Biochemist: The target is a bacterial cupin domain-containing protein: MRVTRIYTGDDGKTHAEEYDVPLTSQRGATELSDPVDVASVQFRRTSPDYFIDWHTAPRRQYVITLAGESEVEIGDGSVIRLHPGHILLAEDTTGQGHISRAVGVDDRISIFLPLVEQ

The starting nanobody, numbered sequentially along its chain, is: QVQLVESGGGVVQPGRSLRLSCAASGFTVGDANMGWYRQAPGKQRELVARILPYDDDINYADSVKGRFTISRDNSKNTMYLQMNSLKPEDTAVYYCAAIEIDSDGVAEQHWGQGTQVTVSS

Backbone model:
């Protein structure tokens, strides 16, 4: 189960890493991660006109894409595609941030899950 | 209650200069991601210049590099676009924009009403 994490590097720019969620427990046919506490869940429908220039994540949050597609451009100009089934962990709460833009002609359906902070 | 008000547009001959101003209220210009966009008749709006709070990182469209300079004055809460060596293809309505993240965590780009720049040949 792949997650793309974006974060602020020592250069003040957004970097990305990818990792697999550790599934450390098994209960019969089900493998489980450790639970992650979230403060809320927010459901979003975003039009294909969407474009937000360089900005930071407002808080540490998961962003799960259910339908449609968008792109996130980061500090080195590389682009992360947020396709259906993609899981983003946005942690670039300082620095330059990233660009967000819609891809295609369809609405994007997504879920934002802010993490519980400190 | 973000407000952005552009001024300084006008009609000029090719090779001349104009300075656009964007007076902001509802946020501090030095803390925001801000930019200038333009839209020529029958064309899509395009980025001209942007200035980010981190290290004053500045980006220009290739078509204006070396001719235009973006800046800000935090004491007047105002952003500027100095436009030198103007060309007829710079004719457009110029818009100031800022990015605000609201209390629900939604990032939103705010727009001014625009100021007309006309470079007549």
């Amino acid at each position: 189960m792949r997650v793309t994490r974006i974060y602020t590097g020592d250069d003040g720019k957004t970097h990305a890493e990818e990792y697999d969620v550790p599934l450390t427990s098994q209960r019969g046919a089900t493998e489980l991660s450790d639970p992650v506490d979230v403060a809320s869940v927010q459901f979003r429908r975003t039009s294909p006109d969407y474009f937000i220039d360089w900005h930071t994540a407002p808080r540490r949050q998961y962003v799960i894409t259910l339908a449609g597609e968008s792109e996130v451009e980061i500090g080195d100009g590389s682009v992360i595609r947020l396709h259906p089934g993609h899981i983003l962990l946005a942690e670039d709460t300082t620095g330059q941030g990233h660009i967000s833009r819609a891809v295609g002609v369809d609405d994007r359906i997504s879920i934002f899950l802010p993490l519980v902070e400190q | 209650q973000v407000q952005l008000v552009e001024s300084g547009g006008g009609v000029v001959q090719p090779g001349r200069s104009l300075r656009l101003s964007c007076a902001a209220s509802g946020f501090t210009v030095g803390d925001a991601n801000m930019g200038w966009y333009r839209q020529a008749p029958g064309k899509q709006r395009e980025l001209v210049a942007r200035i980010l709070p981190y290290d004053d990182d500045i980006n220009y469209a290739d078509s204006v590099k070396g001719r235009f300079t973006i800046s800000r004055d935090n004491s007047k809460n105002t952003m500027y676009l100095q436009m030198n060596s103007l060309k007829p293809e710079d004719t457009a309505v110029y818009y100031c924009a800022a990015i605000e993240i609201d209390s629900d965590g939604v990032a939103e780009q705010h727009w001014g009403q625009g100021t007309q720049v006309t470079v007549s040949s």

Structural biologist: All the structures and binding effects here are computed predictions, not measurements.

Biochemist: The first mutant combines R50V in CDR2 with A107L and Q109F in CDR3. Arg50 forms a salt bridge with target Asp53 and rests on Trp54, Ala107 meets target Ile52 and His55, and Gln109 grazes target residues 51–53. True or false: predicted binding is weaker than at the start.

Structural biologist: True. No reliable pose emerges. Losing the salt bridge or crowding the interface could be responsible, but the substitutions can't be separated.

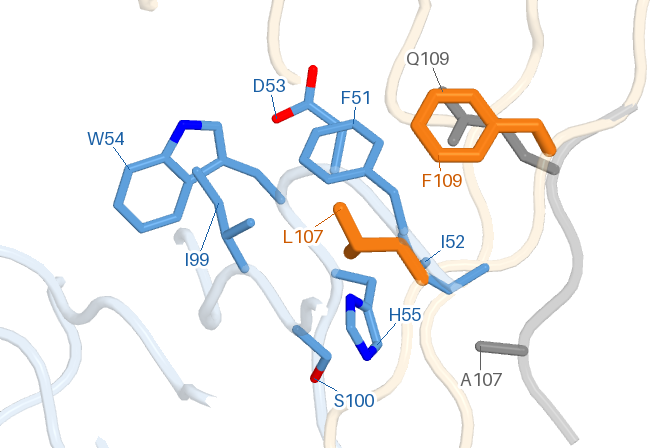
A107L and Q109F are overlaid on the earlier pose near target Phe51 through His55, with old side chains gray, new ones orange and target residues blue. These views use one predicted model apiece and draw its polar contacts as dashes; the text counts only contacts that most of the models share.

Biochemist: In CDR3, Gly105's backbone hydrogen-bonds to target Arg44. Would the predictions prefer G105I over the reference?

Structural biologist: No, they favor the reference, and the mutant's placement is uncertain. A branched side chain may disturb the loop shape behind that bond.

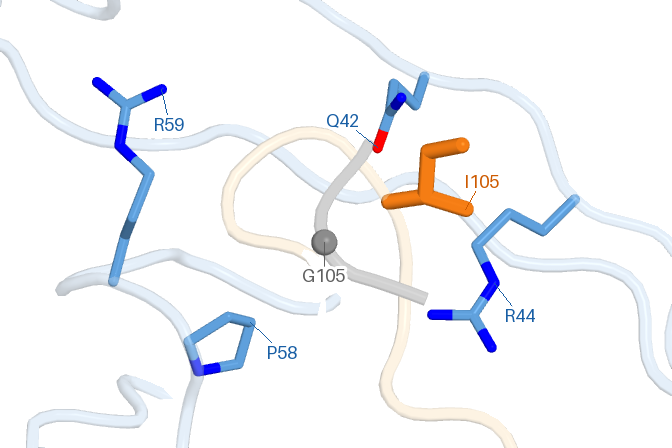
G105I is shown with target Gln42, Arg44, Pro58 and Arg59.

Biochemist: Is G105E, at that same glycine, a predicted upgrade or downgrade?

Structural biologist: A downgrade, again without a dependable pose. In this sequence background, the loop may accommodate side chains poorly here.

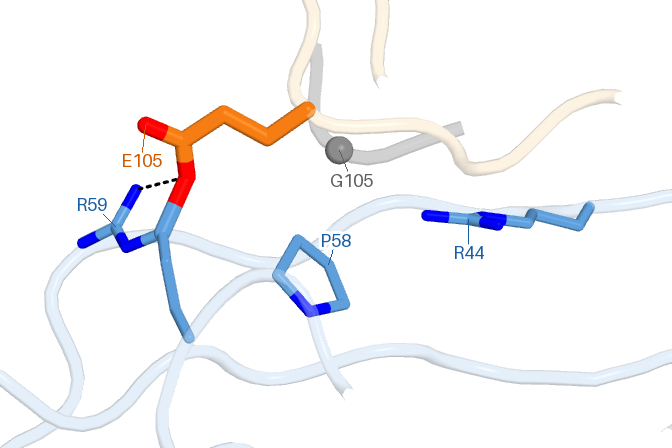
G105E is shown with target Arg44, Pro58 and Arg59.

Biochemist: Consider I99V in CDR3, where Ile99 sits against target Ile52 and Asp53. Does it raise, lower or preserve predicted binding?

Structural biologist: It raises it greatly, making this the reference. Valine keeps both contacts and adds target His55, while binder Gln109 settles against target Ile52. Being one carbon smaller probably lets the loop seat more closely.

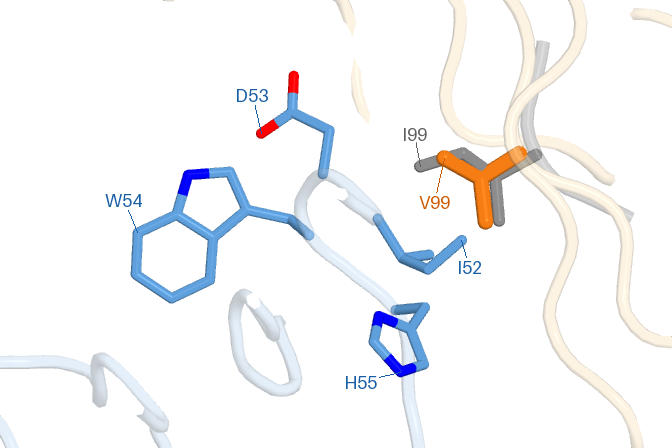
I99V is shown with target Ile52 through His55.

Biochemist: Asn33 in CDR1 hydrogen-bonds to the backbone of target Trp54, and Tyr54 in CDR2 covers target Gly12 and Gly95. Is N33Y with Y54E expected to be a poorer binder?

Structural biologist: Yes, poorer in the model. Tyr33 reaches target His55 and hydrogen-bonds to Thr56, but binder Glu54 finds no stable partner and Arg50 loses its salt bridge. The new contacts apparently don't repay those losses.

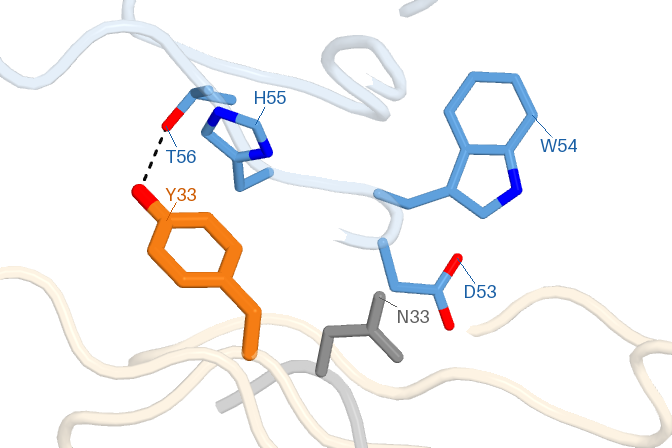
N33Y is shown with target Asp53 through Thr56.

Biochemist: I only have budget for predicted improvements. Does R50Y with L52Y and D57G qualify? In CDR2, Arg50 holds target Asp53 and Trp54, Leu52 touches target Trp54 and Gln96, and Asp57 brushes that glutamine.

Structural biologist: It doesn't; computed binding falls. Both tyrosines find contacts, including a hydrogen bond from Tyr50 to target Trp54's backbone. But the binder loses its salt bridge, Asn33's hydrogen bond and Tyr54's packing, suggesting that the rings displace their neighbors.

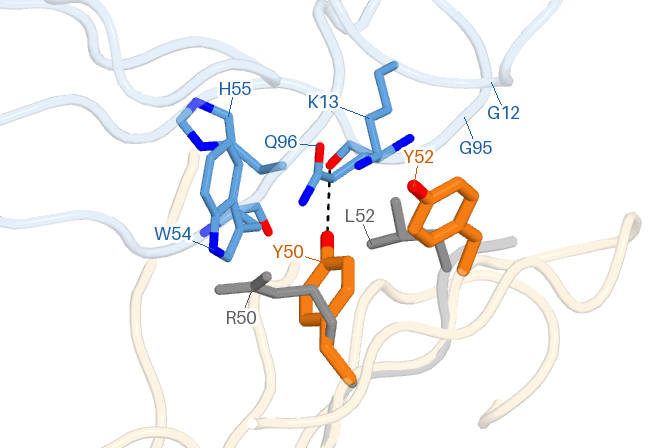
R50Y and L52Y are shown near target Trp54, Gly95 and Gln96, with the old binder overlaid on the new pose.

Biochemist: R50K alone keeps the positive charge facing target Asp53. True or false: it is predicted to bind less tightly.

Structural biologist: True. Lysine touches target Trp54 but makes no salt bridge, and binder Leu52 and Tyr54 lose packing. Arginine's reach and flat guanidinium group seem to matter beyond charge.

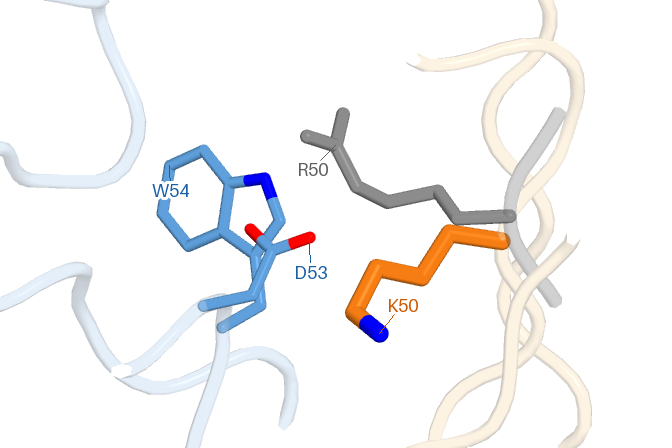
R50K is shown with target Asp53 and Trp54.

Biochemist: Now P53T, Y54I and G105E. Pro53 in CDR2 has no lasting contact, Tyr54 covers the two target glycines, and Gly105 now only skims target Arg44, Pro58 and Arg59. Would the predictions prefer this mutant?

Structural biologist: Yes, it is predicted to bind better and becomes the reference. Glu105 lies against target Pro58 and forms a salt bridge with Arg59, while Ile54 retains target Gly95. Framework Tyr37 and Trp111 gain target Phe51. No single substitution earns the credit, though the loop may accept glutamate more readily with Val99 present.

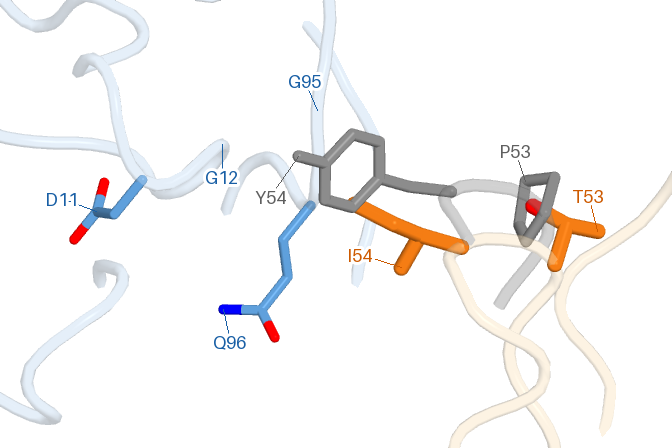
Y54I and P53T are shown with target Asp11, Gly12, Gly95 and Gln96.

Biochemist: E105D shortens the acid beside target Pro58 and Arg59. A predicted upgrade or downgrade?

Structural biologist: Neither; it's a sideways move, so Glu105 stays. Aspartate keeps the packing and salt bridge, suggesting that exact length matters little.

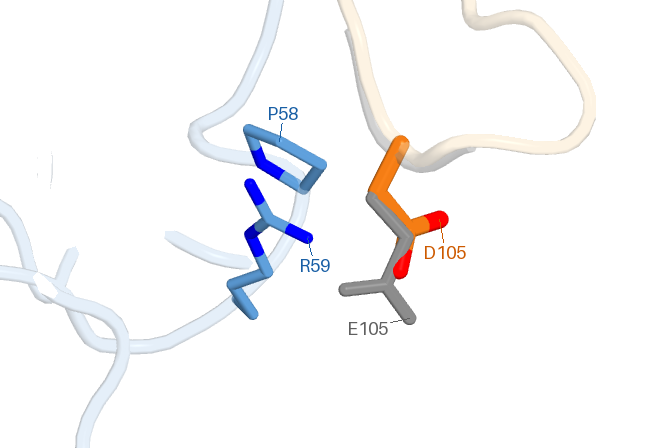
E105D is shown with target Pro58 and Arg59.

Biochemist: Consider Q109E. Gln109 now contacts target Phe51 and Ile52 and hydrogen-bonds to Asp53's backbone. Does predicted binding rise, fall or hold?

Structural biologist: It falls. The contacts persist, so they don't explain it. Placing a negative charge near target Asp53 may be the cost.

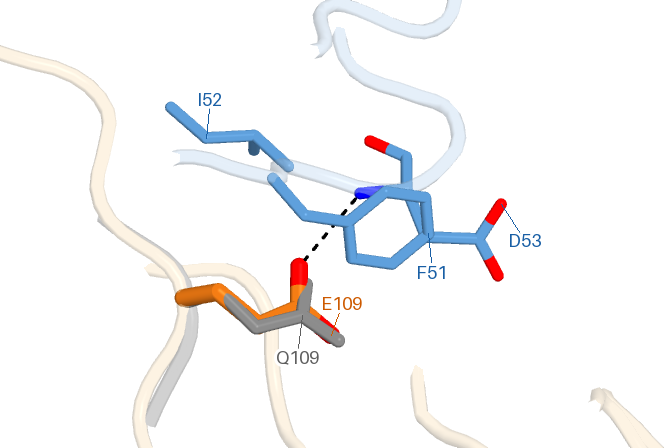
Q109E is shown with target Phe51, Ile52 and Asp53.

Biochemist: Take V29I, I54F and E105G. Val29 in CDR1 has no regular target partner, Ile54 touches target Gly95, and Glu105 pairs with target Arg59. Is this a poorer predicted binder?

Structural biologist: No, an equivalent one, and the reference stands. Phe54 adds target Gly12 and Gln96. The Glu105 salt bridge goes, while the backbones of binder Gly105 and Asp104 bond to target Arg44 and Arg59, respectively. Gains and losses may cancel.

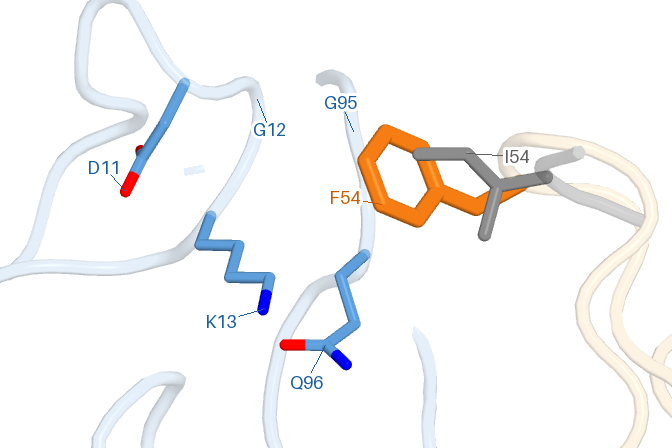
I54F is shown with target Gly12, Lys13, Gly95 and Gln96.

Biochemist: Does A32L with I54F fit my budget for predicted gains? Ala32 in CDR1 makes no persistent contact, and Ile54 has just target Gly95.

Structural biologist: It qualifies; computed binding rises, and this becomes the reference. Phe54 spreads across target Gly12, Lys13, Gly95 and Gln96. Glycines leave backbone exposed, which plausibly suits a flat ring. Leu32 doesn't engage the target but could contribute indirectly.

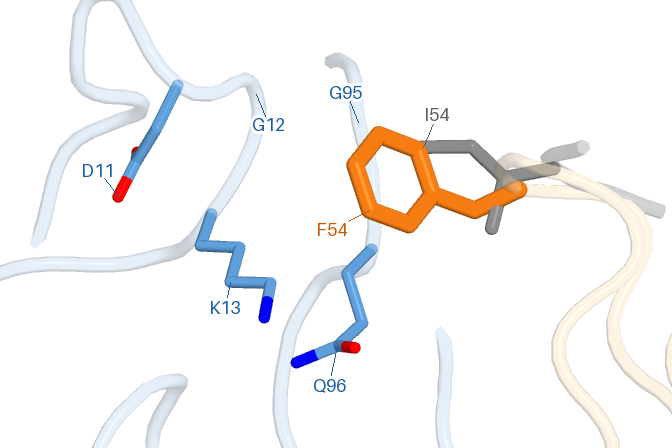
I54F is shown beside target Asp11, Gly12, Lys13, Gly95 and Gln96.

Biochemist: Next are N33Y, F54E and E108F. Asn33 bonds to target Trp54's backbone, Phe54 covers that glycine patch, and Glu108 in CDR3 grazes target Ile52. True or false: predicted binding weakens.

Structural biologist: True, and by a lot. Tyr33 meets target Trp54 and His55 and bonds to Gly95's backbone, while Phe108 still only grazes. Glu54 leaves the patch, and Ala107 loses target Ile52. Lost packing probably contributes.

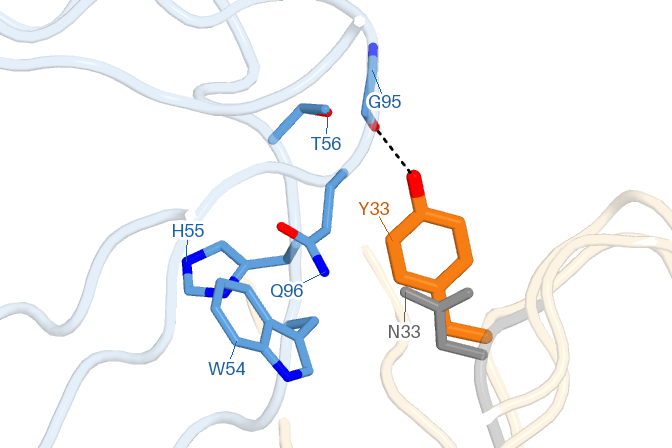
N33Y is shown with target Trp54, His55, Thr56, Gly95 and Gln96.

Biochemist: In CDR3, Val99 and Ala107 share target Ile52 and His55, Val99 also meets target Asp53, and Ile101 leans on target Pro58. Would the predictions prefer V99S with I101T and A107K?

Structural biologist: No, the reference is predicted to bind far better. The mutant can't be placed reliably, but making three nonpolar side chains polar or charged probably spoils the loop's packing face.

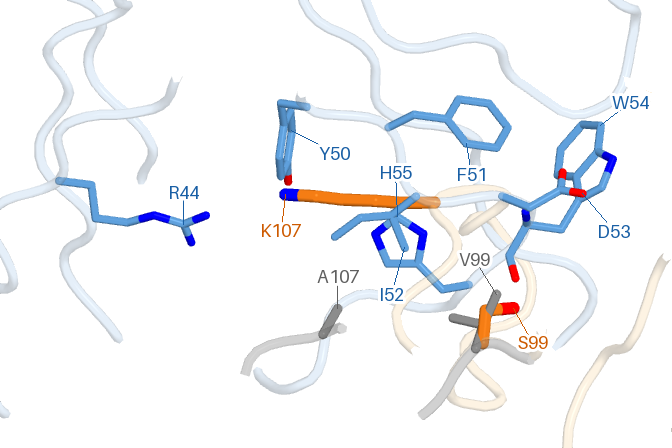
V99S and A107K are overlaid on the earlier pose near target Arg44 and Tyr50 through His55.

Biochemist: R50L, D57S and I101A alter the salt bridge to target Asp53, the light touch on target Gln96 and the contact with target Pro58. A predicted upgrade or downgrade?

Structural biologist: A large downgrade. Leu50 touches target Asp53 but can't pair with its charge, Ser57 has no stable contact, and Ala101 scarcely reaches the target. Weakening two anchors together is the likely cause.

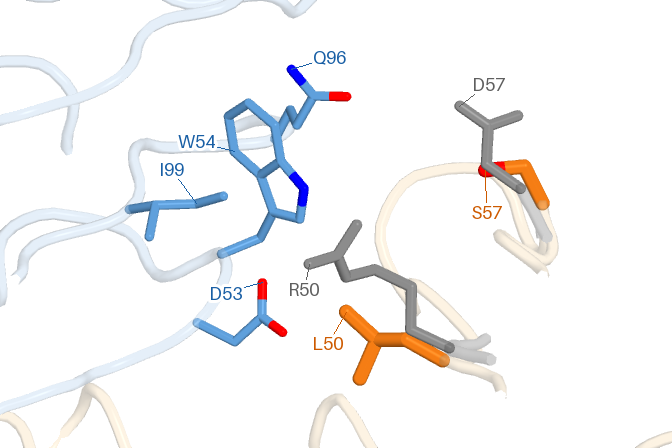
R50L and D57S are shown with target Asp53, Trp54, Gln96 and Ile99.

Biochemist: Consider F54S with E108F, replacing the ring on the glycine patch and the glutamate skimming target Ile52. Is predicted binding raised, lowered or preserved?

Structural biologist: Lowered. Ser54 seems too small to cover the patch. Phe108 adds little, and Ala107 again loses target Ile52, so either substitution could contribute.

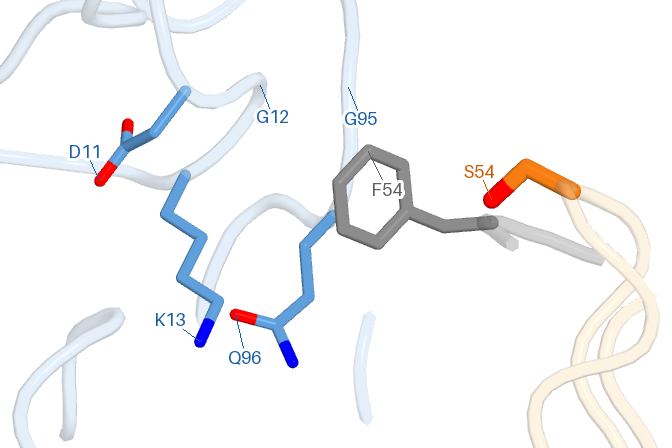
F54S is shown with target Gly12, Lys13, Gly95 and Gln96.

Biochemist: E105R reverses the charge beside target Pro58 and Arg59. Is it expected to be a poorer binder?

Structural biologist: No, it is modelled as equivalent, so Glu105 stays. Arg105 still touches target Arg59 and forms a salt bridge with target Glu117 instead. Either charge can apparently find a partner.

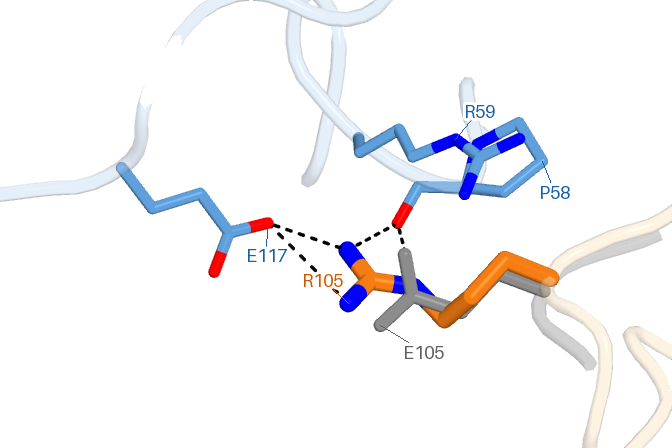
E105R is shown with target Pro58, Arg59 and Glu117.

Biochemist: Does F54H with D57H and V99N earn my budget as a predicted improvement? Phe54 covers the glycine patch, Asp57 brushes target Gln96, and Val99 meets target Ile52, Asp53 and His55.

Structural biologist: It doesn't; computed binding drops sharply. His54 keeps only target Gly95 and Gln96, His57 has no lasting partner, and Ala107 loses target Ile52. Asn99 bonds to the target backbone at Asp53 and Trp54 but packs less, and those bonds may not repay stripping water from its amide.

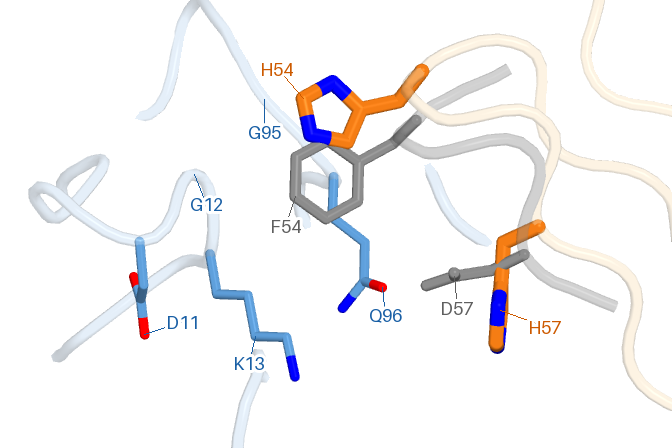
F54H and D57H are shown with target Gly12, Lys13, Gly95 and Gln96.

Biochemist: Which design comes out best overall?

Structural biologist: The one carrying A32L, P53T, Y54F, I99V and G105E, which has a confidently modelled interface and is predicted to bind far better than the start: QVQLVESGGGVVQPGRSLRLSCAASGFTVGDLNMGWYRQAPGKQRELVARILTFDDDINYADSVKGRFTISRDNSKNTMYLQMNSLKPEDTAVYYCAAVEIDSDEVAEQHWGQGTQVTVSS

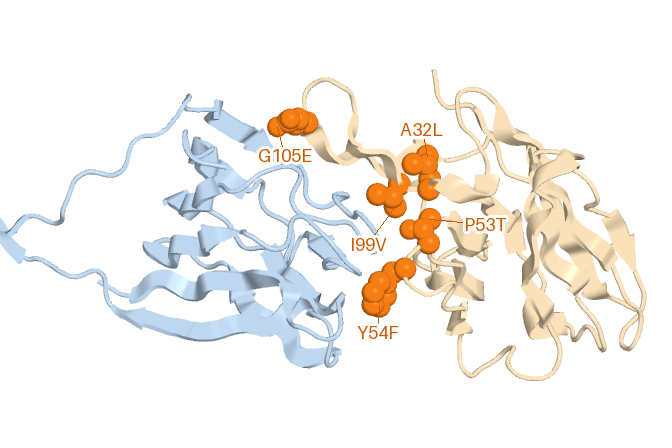
The final complex shows the target in pale blue and the binder in pale orange, with side chains that differ from the start as orange spheres.

Biochemist: What does this target want from a binder?

Structural biologist: The predictions favor a close fit along target Phe51 through His55. On the binder, Arg50 supplies the salt bridge, while Asn33, Tyr37 and a neutral Gln109 supply hydrogen bonds. Compact, nonpolar Val99 and Ala107 pack alongside, with Trp111 on target Phe51 and Ile101 on target Pro58. Valine at 99 is the only gain isolated by a single substitution.

They also favor a hydrophobic residue at binder position 54, where phenylalanine covers the most of the glycine patch. Position 105 accepts glutamate, aspartate or arginine in the later backgrounds, though glutamate and isoleucine fare worse in the starting one.

They disfavor replacing Arg50, even with lysine, and putting an acid at 109. Judging only from combined substitutions, they also disfavor polar residues at 54 or on the CDR3 packing face, and extra bulk at 33, 52 or 107.